Researcher: A phenylalanine stands on a loop at this site, beside a proline. The target is a YCII-related domain-containing protein from Helotiales, possibly just one domain of it, and the binder is a nanobody, numbered sequentially.

Target: MAEQDASPLRKFESSKMQLEWIVLVEDFPGKELERLDVRHKHVEHVEPRLDPETGVYKMGGIFLHEAPKEGEAMKIRDVASVIKANSAEEALEEVKLDPYYTHGIWDPSTIKIFPFICAVRNPGGYHVRKP

Starting nanobody: QVQLQESGGGLVQPGGSLRLSCAASGSLRGLSFVGWYRQPPGKQREWVATILDNGRLQYADSVKGRFAISRDNAKNTVYLQMNDLKPEDTAVYYCNALLSSGLSWGQGTQVTVSS

The two are predicted to dock like this:
């Protein structure tokens, strides 16, 4: 039934596409204030990892409990990131370098890591200034 | 594949104590953390306590001051000392750990607090 090269699915070719990993993680309950205290270390850690050519962080964001409403505080659930790595183990090691991990903000039992191939990536993000 | 096995559960009266053990089939030194969770009858599993690989301890508010998590690397075992037990602590207690191969759970040990 399966033919070795007749599959309609694309073969993985590292010369043509980049292996990435979607990583999800939640905070331990009750860490809101401690997270604020650690935030500056997290920002310093992440900044060099955002370089478009050399950085391993290809996307970062947050999941919300519900769709946000204009002018209201967002109800943050999880952190999400997309990390360039050669394996799930390598992606996990990158997560463990983050000050939110080393300072006990992130609950490691909530970490989920999924292999990912990005087909489309447009520039932007909420930190992008508008005219 | 590291296996985790809980032990030390049982029937205890309110105010009593139990010490749970989570024994690993391999070295604890490679583990990112070890956590304890519990599933009360008819309820969702809830977090109890965690010891991180850097030694930090984290506790759910409902158990702070009553429970203590510790690790003995020589015995490849993590302990949950439970003091001043209450009927609401009745649950199946599970340990888990994050390995390079993913999250691993034990099979659980029953703790019943009843007069």
């Amino acid at each position: 039934m399966a033919e070795q090269d007749a599959s309609p699915l694309r073969k993985f070719e590292s010369s043509k596409m980049q292996l990435e990993w979607i990583v999800l993680v939640e905070d331990f309950p009750g860490k809101e204030l401690e997270r604020l205290d650690v935030r500056h270390k997290h920002v310093e850690h992440v900044e060099p990892r955002l370089d478009p050519e050399t950085g391993v962080y290809k996307m970062g964001g947050i999941f919300l409990h519900e769709a946000p409403k204009e002018g209201e505080a967002m109800k943050i659930r999880d952190v999400a990131s997309v990390i360039k790595a050669n394996s799930a183990e390598e992606a996990l090691e990158e997560v463990k370098l983050d000050p939110y991990y080393t300072h006990g903000i992130w609950d490691p039992s909530t970490i989920k890591i999924f292999p990912f191939i990005c087909a489309v990536r447009n520039p932007g993000g909420y930190h992008v200034r508008k005219p | 594949q590291v296996q985790l096995q809980e032990s030390g559960g049982g029937l205890v009266q309110p105010g009593g104590s139990l010490r749970l053990s989570c024994a690993a089939s391999g070295s604890l030194r490679g583990l990112s953390f070890v956590g304890w969770y519990r599933q009360p009858p008819g309820k969702q599993r809830e977090w109890v306590a965690t010891i991180l690989d850097n030694g930090r301890l984290q506790y759910a508010d409902s158990v702070k001051g009553r429970f203590a998590i510790s690790r003995d690397n020589a015995k490849n075992t993590v302990y949950l000392q439970m003091n001043d037990l209450k009927p609401e602590d009745t649950a199946v207690y599970y340990c888990n750990a994050l390995l390079s191969s993913g999250l691993s759970w034990g099979q659980g040990t029953q703790v019943t607090v009843s007069s």

How do they meet?

Modeller: Every structure and outcome here is a prediction, and none is a measurement. That phenylalanine, target Phe28, lies against binder Trp47, Thr50 and Gln58. Binder Phe33 covers target Pro108 and Ser109, while binder Asp53 forms a salt bridge with target Lys96.

Researcher: What does leucine in place of Ser100 do in the binder's CDR3?

Modeller: It is computed to be unfavorable. Serine only grazes target Glu89, and with leucine there is no reliable pose. A greasy side chain may suit that acidic neighbor poorly.

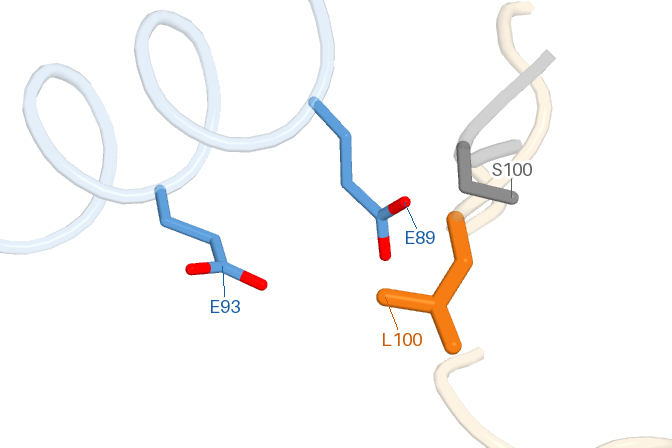
Leucine in place of Ser100 near target Glu89 and Glu93, with the old side chain gray, the new one orange and target residues blue. Only one of the repeated predictions is pictured each time, with dashes for its possible hydrogen bonds; a bond that most other predictions lack is treated as absent in the text.

Researcher: And arginine in place of Leu103, in the same loop?

Modeller: The modelled interaction gets weaker. Leucine brushes target Ser109, whereas the arginine variant has no dependable placement. Perhaps a long, charged side chain fits badly there.

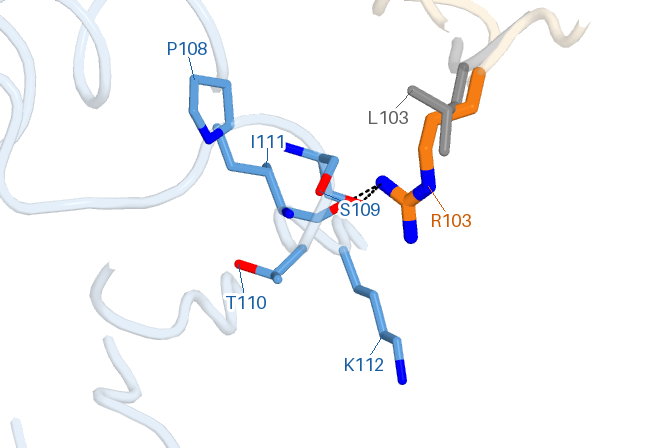
Arginine in place of Leu103, with target Pro108 through Lys112.

Researcher: What about asparagine in place of Phe33 in CDR1, with proline in place of Ser101 in CDR3?

Modeller: The modelled interface deteriorates. Phenylalanine rests on target Pro108 and Ser109, and serine skims target Glu89, but the variant's pose is uncertain. Asparagine may be too short, or proline may constrain the loop.

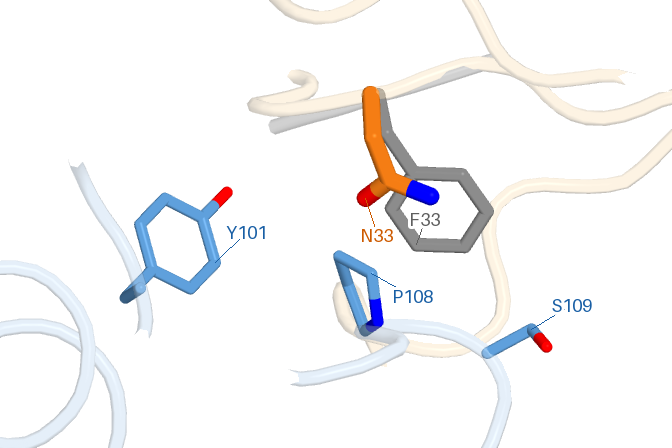
Asparagine in place of Phe33, overlaid on the earlier pose, with target Tyr101, Pro108 and Ser109.

Researcher: Suppose we take tryptophan in place of Phe33 and, in CDR2, leucine in place of Thr50?

Modeller: This pair is computed to be unfavorable. Both mutations add bulk where the binder already touches the target, at Pro108 and Ser109 and at Phe28 respectively. No convincing pose emerges, possibly through crowding. The starting sequence remains the working design.

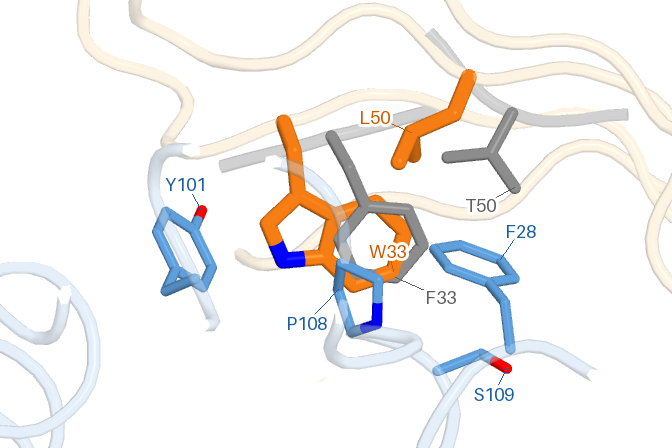
Tryptophan in place of Phe33 and leucine in place of Thr50, with target Phe28, Tyr101, Pro108 and Ser109.

Researcher: And glutamine in place of Phe33, with valine in place of Gly102 in CDR3?

Modeller: The modelled interaction gets much stronger, and this becomes the working design. Glutamine keeps the packing on target Pro108 and Ser109, so that contact needs no aromatic ring. Valine, like glycine, makes no lasting target contact. Binder Leu98 gains target Pro108, while binder Ser32 stops packing against target Lys96. These changes hardly explain the size of the gain, and neither mutation can be credited alone.

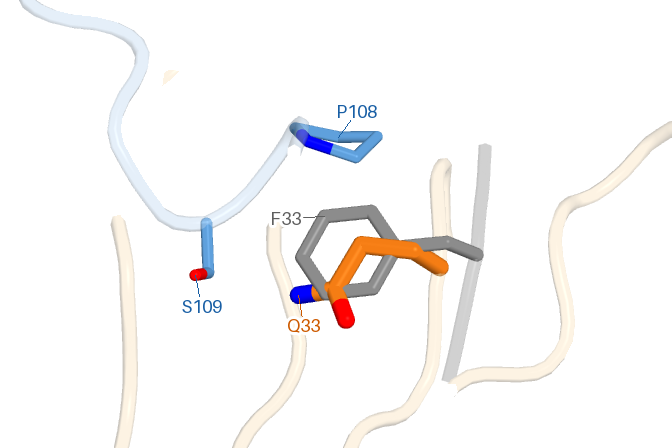
Glutamine in place of Phe33, with target Pro108 and Ser109.

Researcher: How do threonine in place of Asn96 and proline in place of Leu98 fare in CDR3?

Modeller: The modelled interface deteriorates sharply, with no trustworthy pose. Asparagine lightly touches target Ser109, and leucine lies against target Pro108 and Ile111. Proline lacks a backbone NH and could distort the strand entering the loop, though threonine may contribute too.

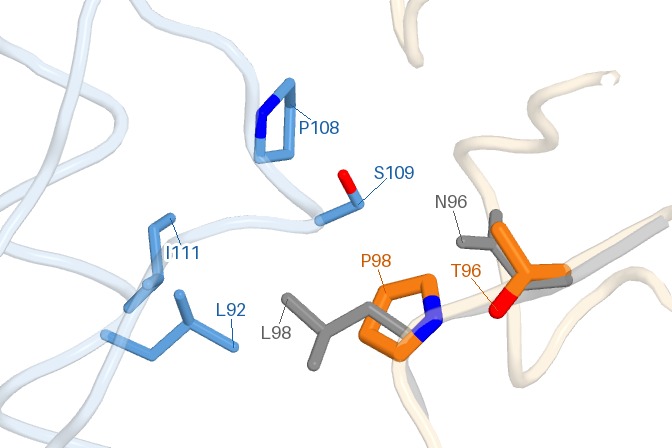
Threonine in place of Asn96 and proline in place of Leu98, overlaid on the earlier pose, with target Leu92, Pro108, Ser109 and Ile111.

Researcher: What happens with serine in place of Arg56 in CDR2?

Modeller: It is computed to be favorable and joins the working design. Arginine hydrogen-bonds to the backbone of target Thr102 and leans on target His103, while serine merely grazes target Gly104. Yet binder Leu52 gains packing on target Phe28 and Tyr101. A small, neutral residue may let the loop settle closer.

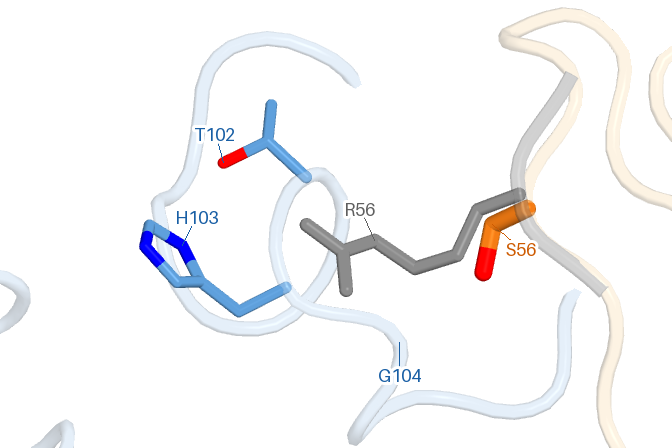
Serine in place of Arg56, with target Thr102, His103 and Gly104.

Researcher: And valine in place of Gln58 in CDR2, with methionine in place of Leu98?

Modeller: The modelled interaction gets much weaker. Valine still touches target Phe28, but lacks glutamine's hydrogen bond to target Lys31 and its contact with Gly104. Methionine trades target Ile111 for Ser109. Binder Lys64 ends up near the like-charged target Lys31, and binder Ser32, Gln33 and Leu52 each lose contact with a partner. Either mutation could be responsible.

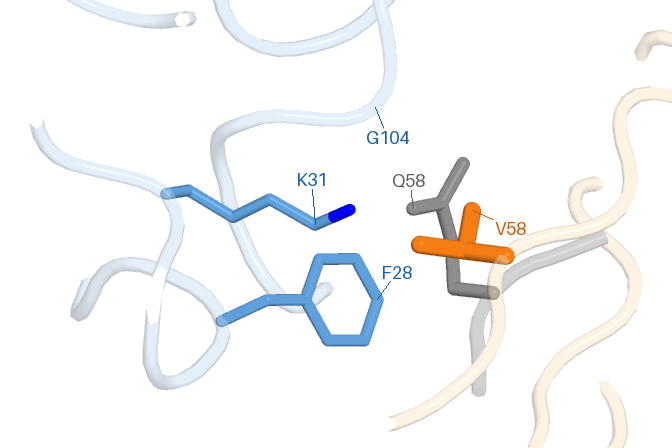
Valine in place of Gln58, with target Phe28, Lys31 and Gly104.

Researcher: What about lysine in place of Ser56?

Modeller: That is computed to be strongly unfavorable. Lysine loses serine's light touch on target Gly104 and finds no steady partner. The pose shifts: binder Tyr37 gains contacts with target Asp107 and Ser109, but binder Ser32, Gln33 and Leu52 lose theirs with target Tyr101, Ser109 and Phe28, respectively. As with arginine, length or charge may be the problem.

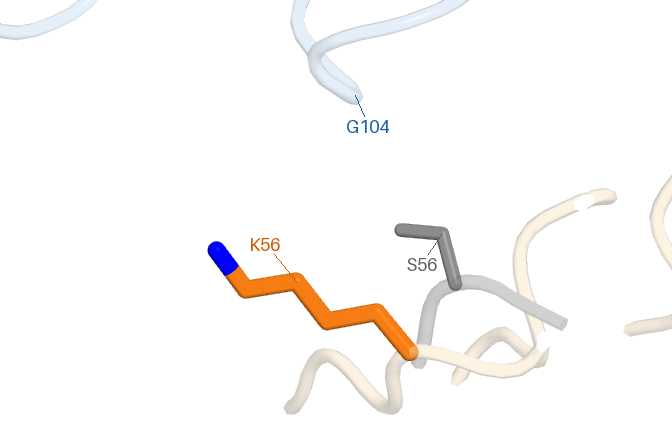
Lysine in place of Ser56, with target Gly104.

Researcher: And tyrosine in place of Leu103?

Modeller: The modelled interface deteriorates greatly. Leucine now sits against target Ser109, and tyrosine leaves the pose unresolved. Like arginine, it may be too large or polar. The working design stays unchanged.

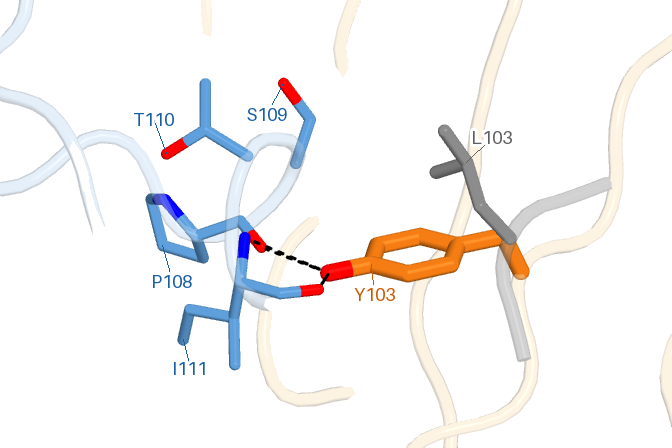
Tyrosine in place of Leu103, with target Pro108 through Ile111.

Researcher: What comes of valine in place of Leu52 in CDR2 and valine in place of Ser101?

Modeller: The modelled interface improves, and both mutations are carried forward. Val52 keeps target Tyr101 and Pro108 but gives up Phe28, and binder Gln58 loses target Gly104. Binder Val101 retains serine's contact with target Ile113 and adds Ala88. Covering that nonpolar patch is a plausible benefit, although this step cannot separate the two mutations.

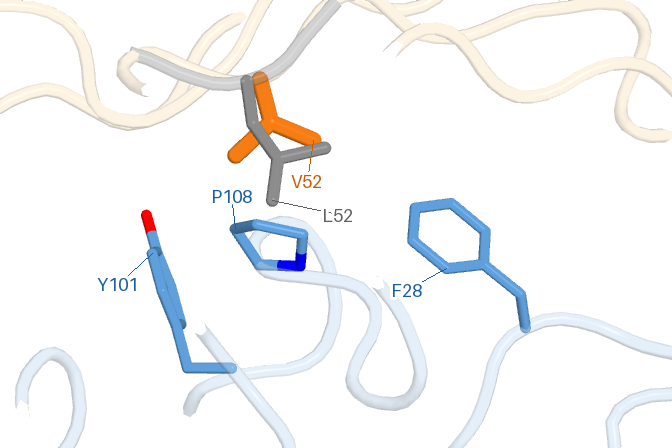
Valine in place of Leu52, with target Phe28, Tyr101 and Pro108.

Researcher: How about lysine in place of Leu98?

Modeller: The modelled interaction gets weaker. Leucine only skims target Pro108 and Ile111, whereas lysine hydrogen-bonds to their backbones and that of Ser109, against which it also packs. Binder Val52 gains target Phe28, but binder Ser100 loses its packing on target Glu89. The new bonds may not repay the cost of stripping water from a charge.

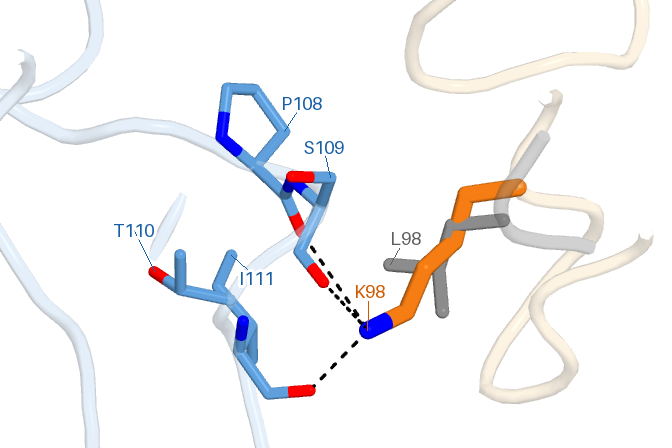
Lysine in place of Leu98, with target Pro108 through Ile111.

Researcher: And aspartate in place of Ser56?

Modeller: It is computed to be highly unfavorable. Serine's glancing contact with target Gly104 gives way to an uncertain pose. Since arginine and lysine also trail serine, charge of either sign seems unwelcome.

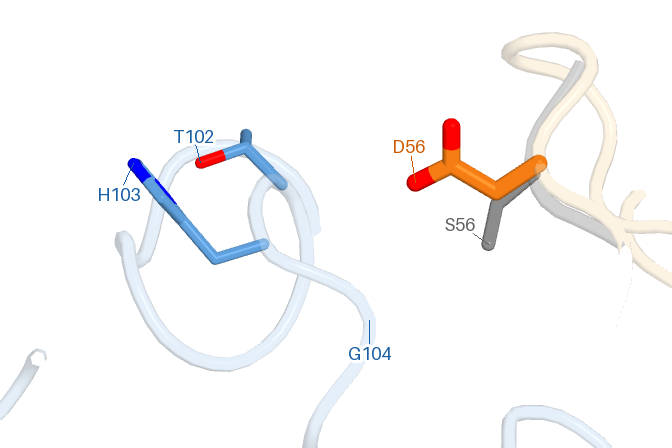
Aspartate in place of Ser56, overlaid on the earlier pose, with target Thr102, His103 and Gly104.

Researcher: What about isoleucine in place of Thr50 with glycine in place of Asn54, both in CDR2?

Modeller: The modelled interface deteriorates badly, leaving no credible pose. Threonine rests on target Phe28, and asparagine brushes target Tyr101 and Thr102. Isoleucine might crowd the ring, or glycine might loosen the loop.

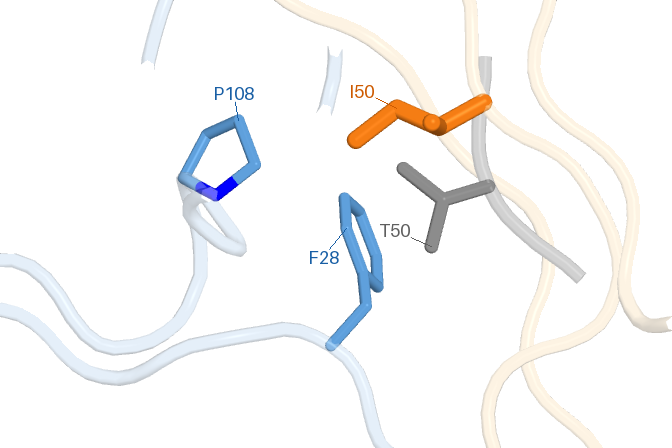
Isoleucine in place of Thr50, with target Phe28 and Pro108.

Researcher: Now that Val52 and Val101 are present, what does tyrosine in place of Leu103 do?

Modeller: Again the modelled interaction gets much weaker. Leucine's packing on target Ser109 is replaced by no settled arrangement, so the valines do not rescue it.

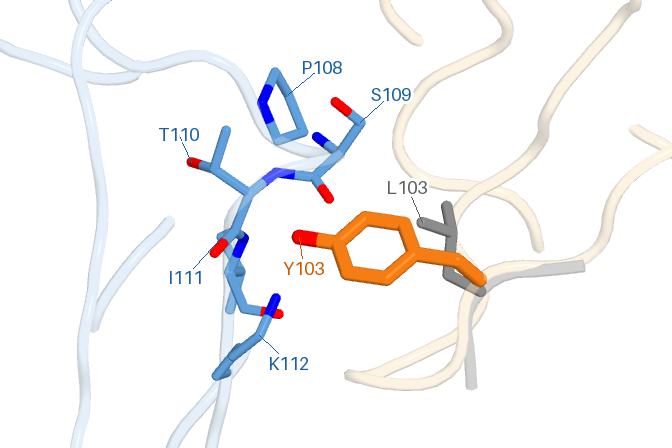
Tyrosine in place of Leu103, overlaid on the earlier pose, with target Pro108 through Lys112.

Researcher: And proline in place of Val52 with lysine in place of Gln58?

Modeller: Together they are computed to be very unfavorable, and the pose is unreliable. Valine covers target Tyr101 and Pro108, while glutamine touches target Phe28 and hydrogen-bonds to Lys31. The new lysine could repel target Lys31, or proline could bend CDR2.

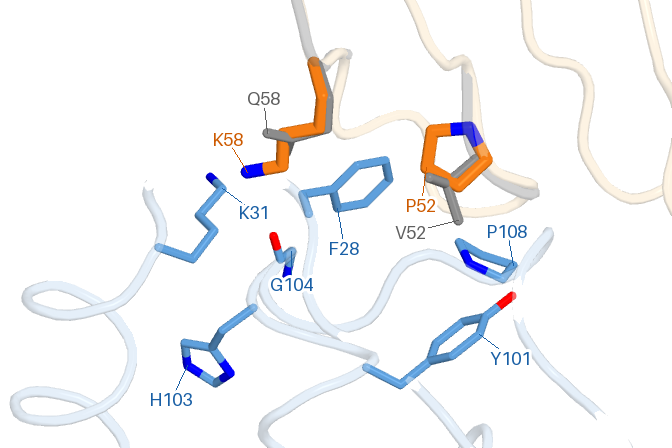
Proline in place of Val52 and lysine in place of Gln58, overlaid on the earlier pose, with target Phe28, Lys31, Tyr101 and Pro108.

Researcher: Which design comes out best overall?

Modeller: The working design carrying Gln33, Val52, Ser56, Val101 and Val102. Its modelled interaction is much stronger than at the start, and its interface is confidently predicted.

Final nanobody: QVQLQESGGGLVQPGGSLRLSCAASGSLRGLSQVGWYRQPPGKQREWVATIVDNGSLQYADSVKGRFAISRDNAKNTVYLQMNDLKPEDTAVYYCNALLSVVLSWGQGTQVTVSS

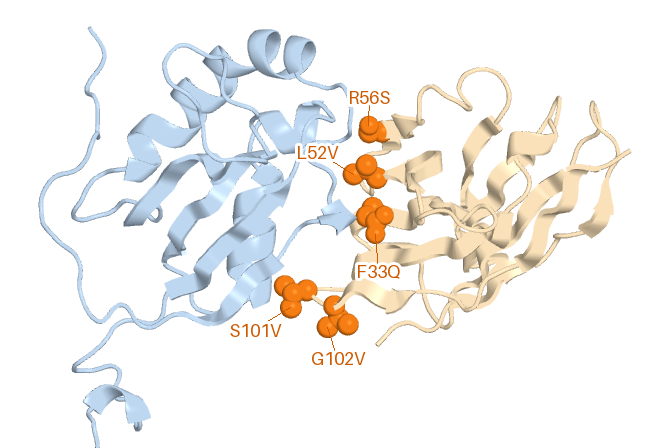
The final complex, with the target pale blue, the binder pale orange and side chains that differ from the start as orange spheres.

Researcher: What does this target want from a binder?

Modeller: The predictions favor snug packing flanked by polar partners. Target Phe28 takes binder Trp47, Thr50 and Gln58. Target Pro108 and Ser109 are covered by binder Gln33, Val52 and Leu103, with a hydrogen bond from Tyr37. Target Ala88 and Ile113 accept a compact nonpolar side chain, binder Val101. Among the polar pairs, target Lys96 meets binder Ser32 and Asp53, target Lys31 meets binder Gln58, and target Glu89 meets binder Ser100.

On the binder, they favor a small, neutral residue at 56, serine over leucine at 100, and leucine over lysine at 98 and over arginine or tyrosine at 103. They also count against extra bulk at 50, replacing Gln58, and proline at 52, 98 or 101, though those warnings rest only on paired mutations.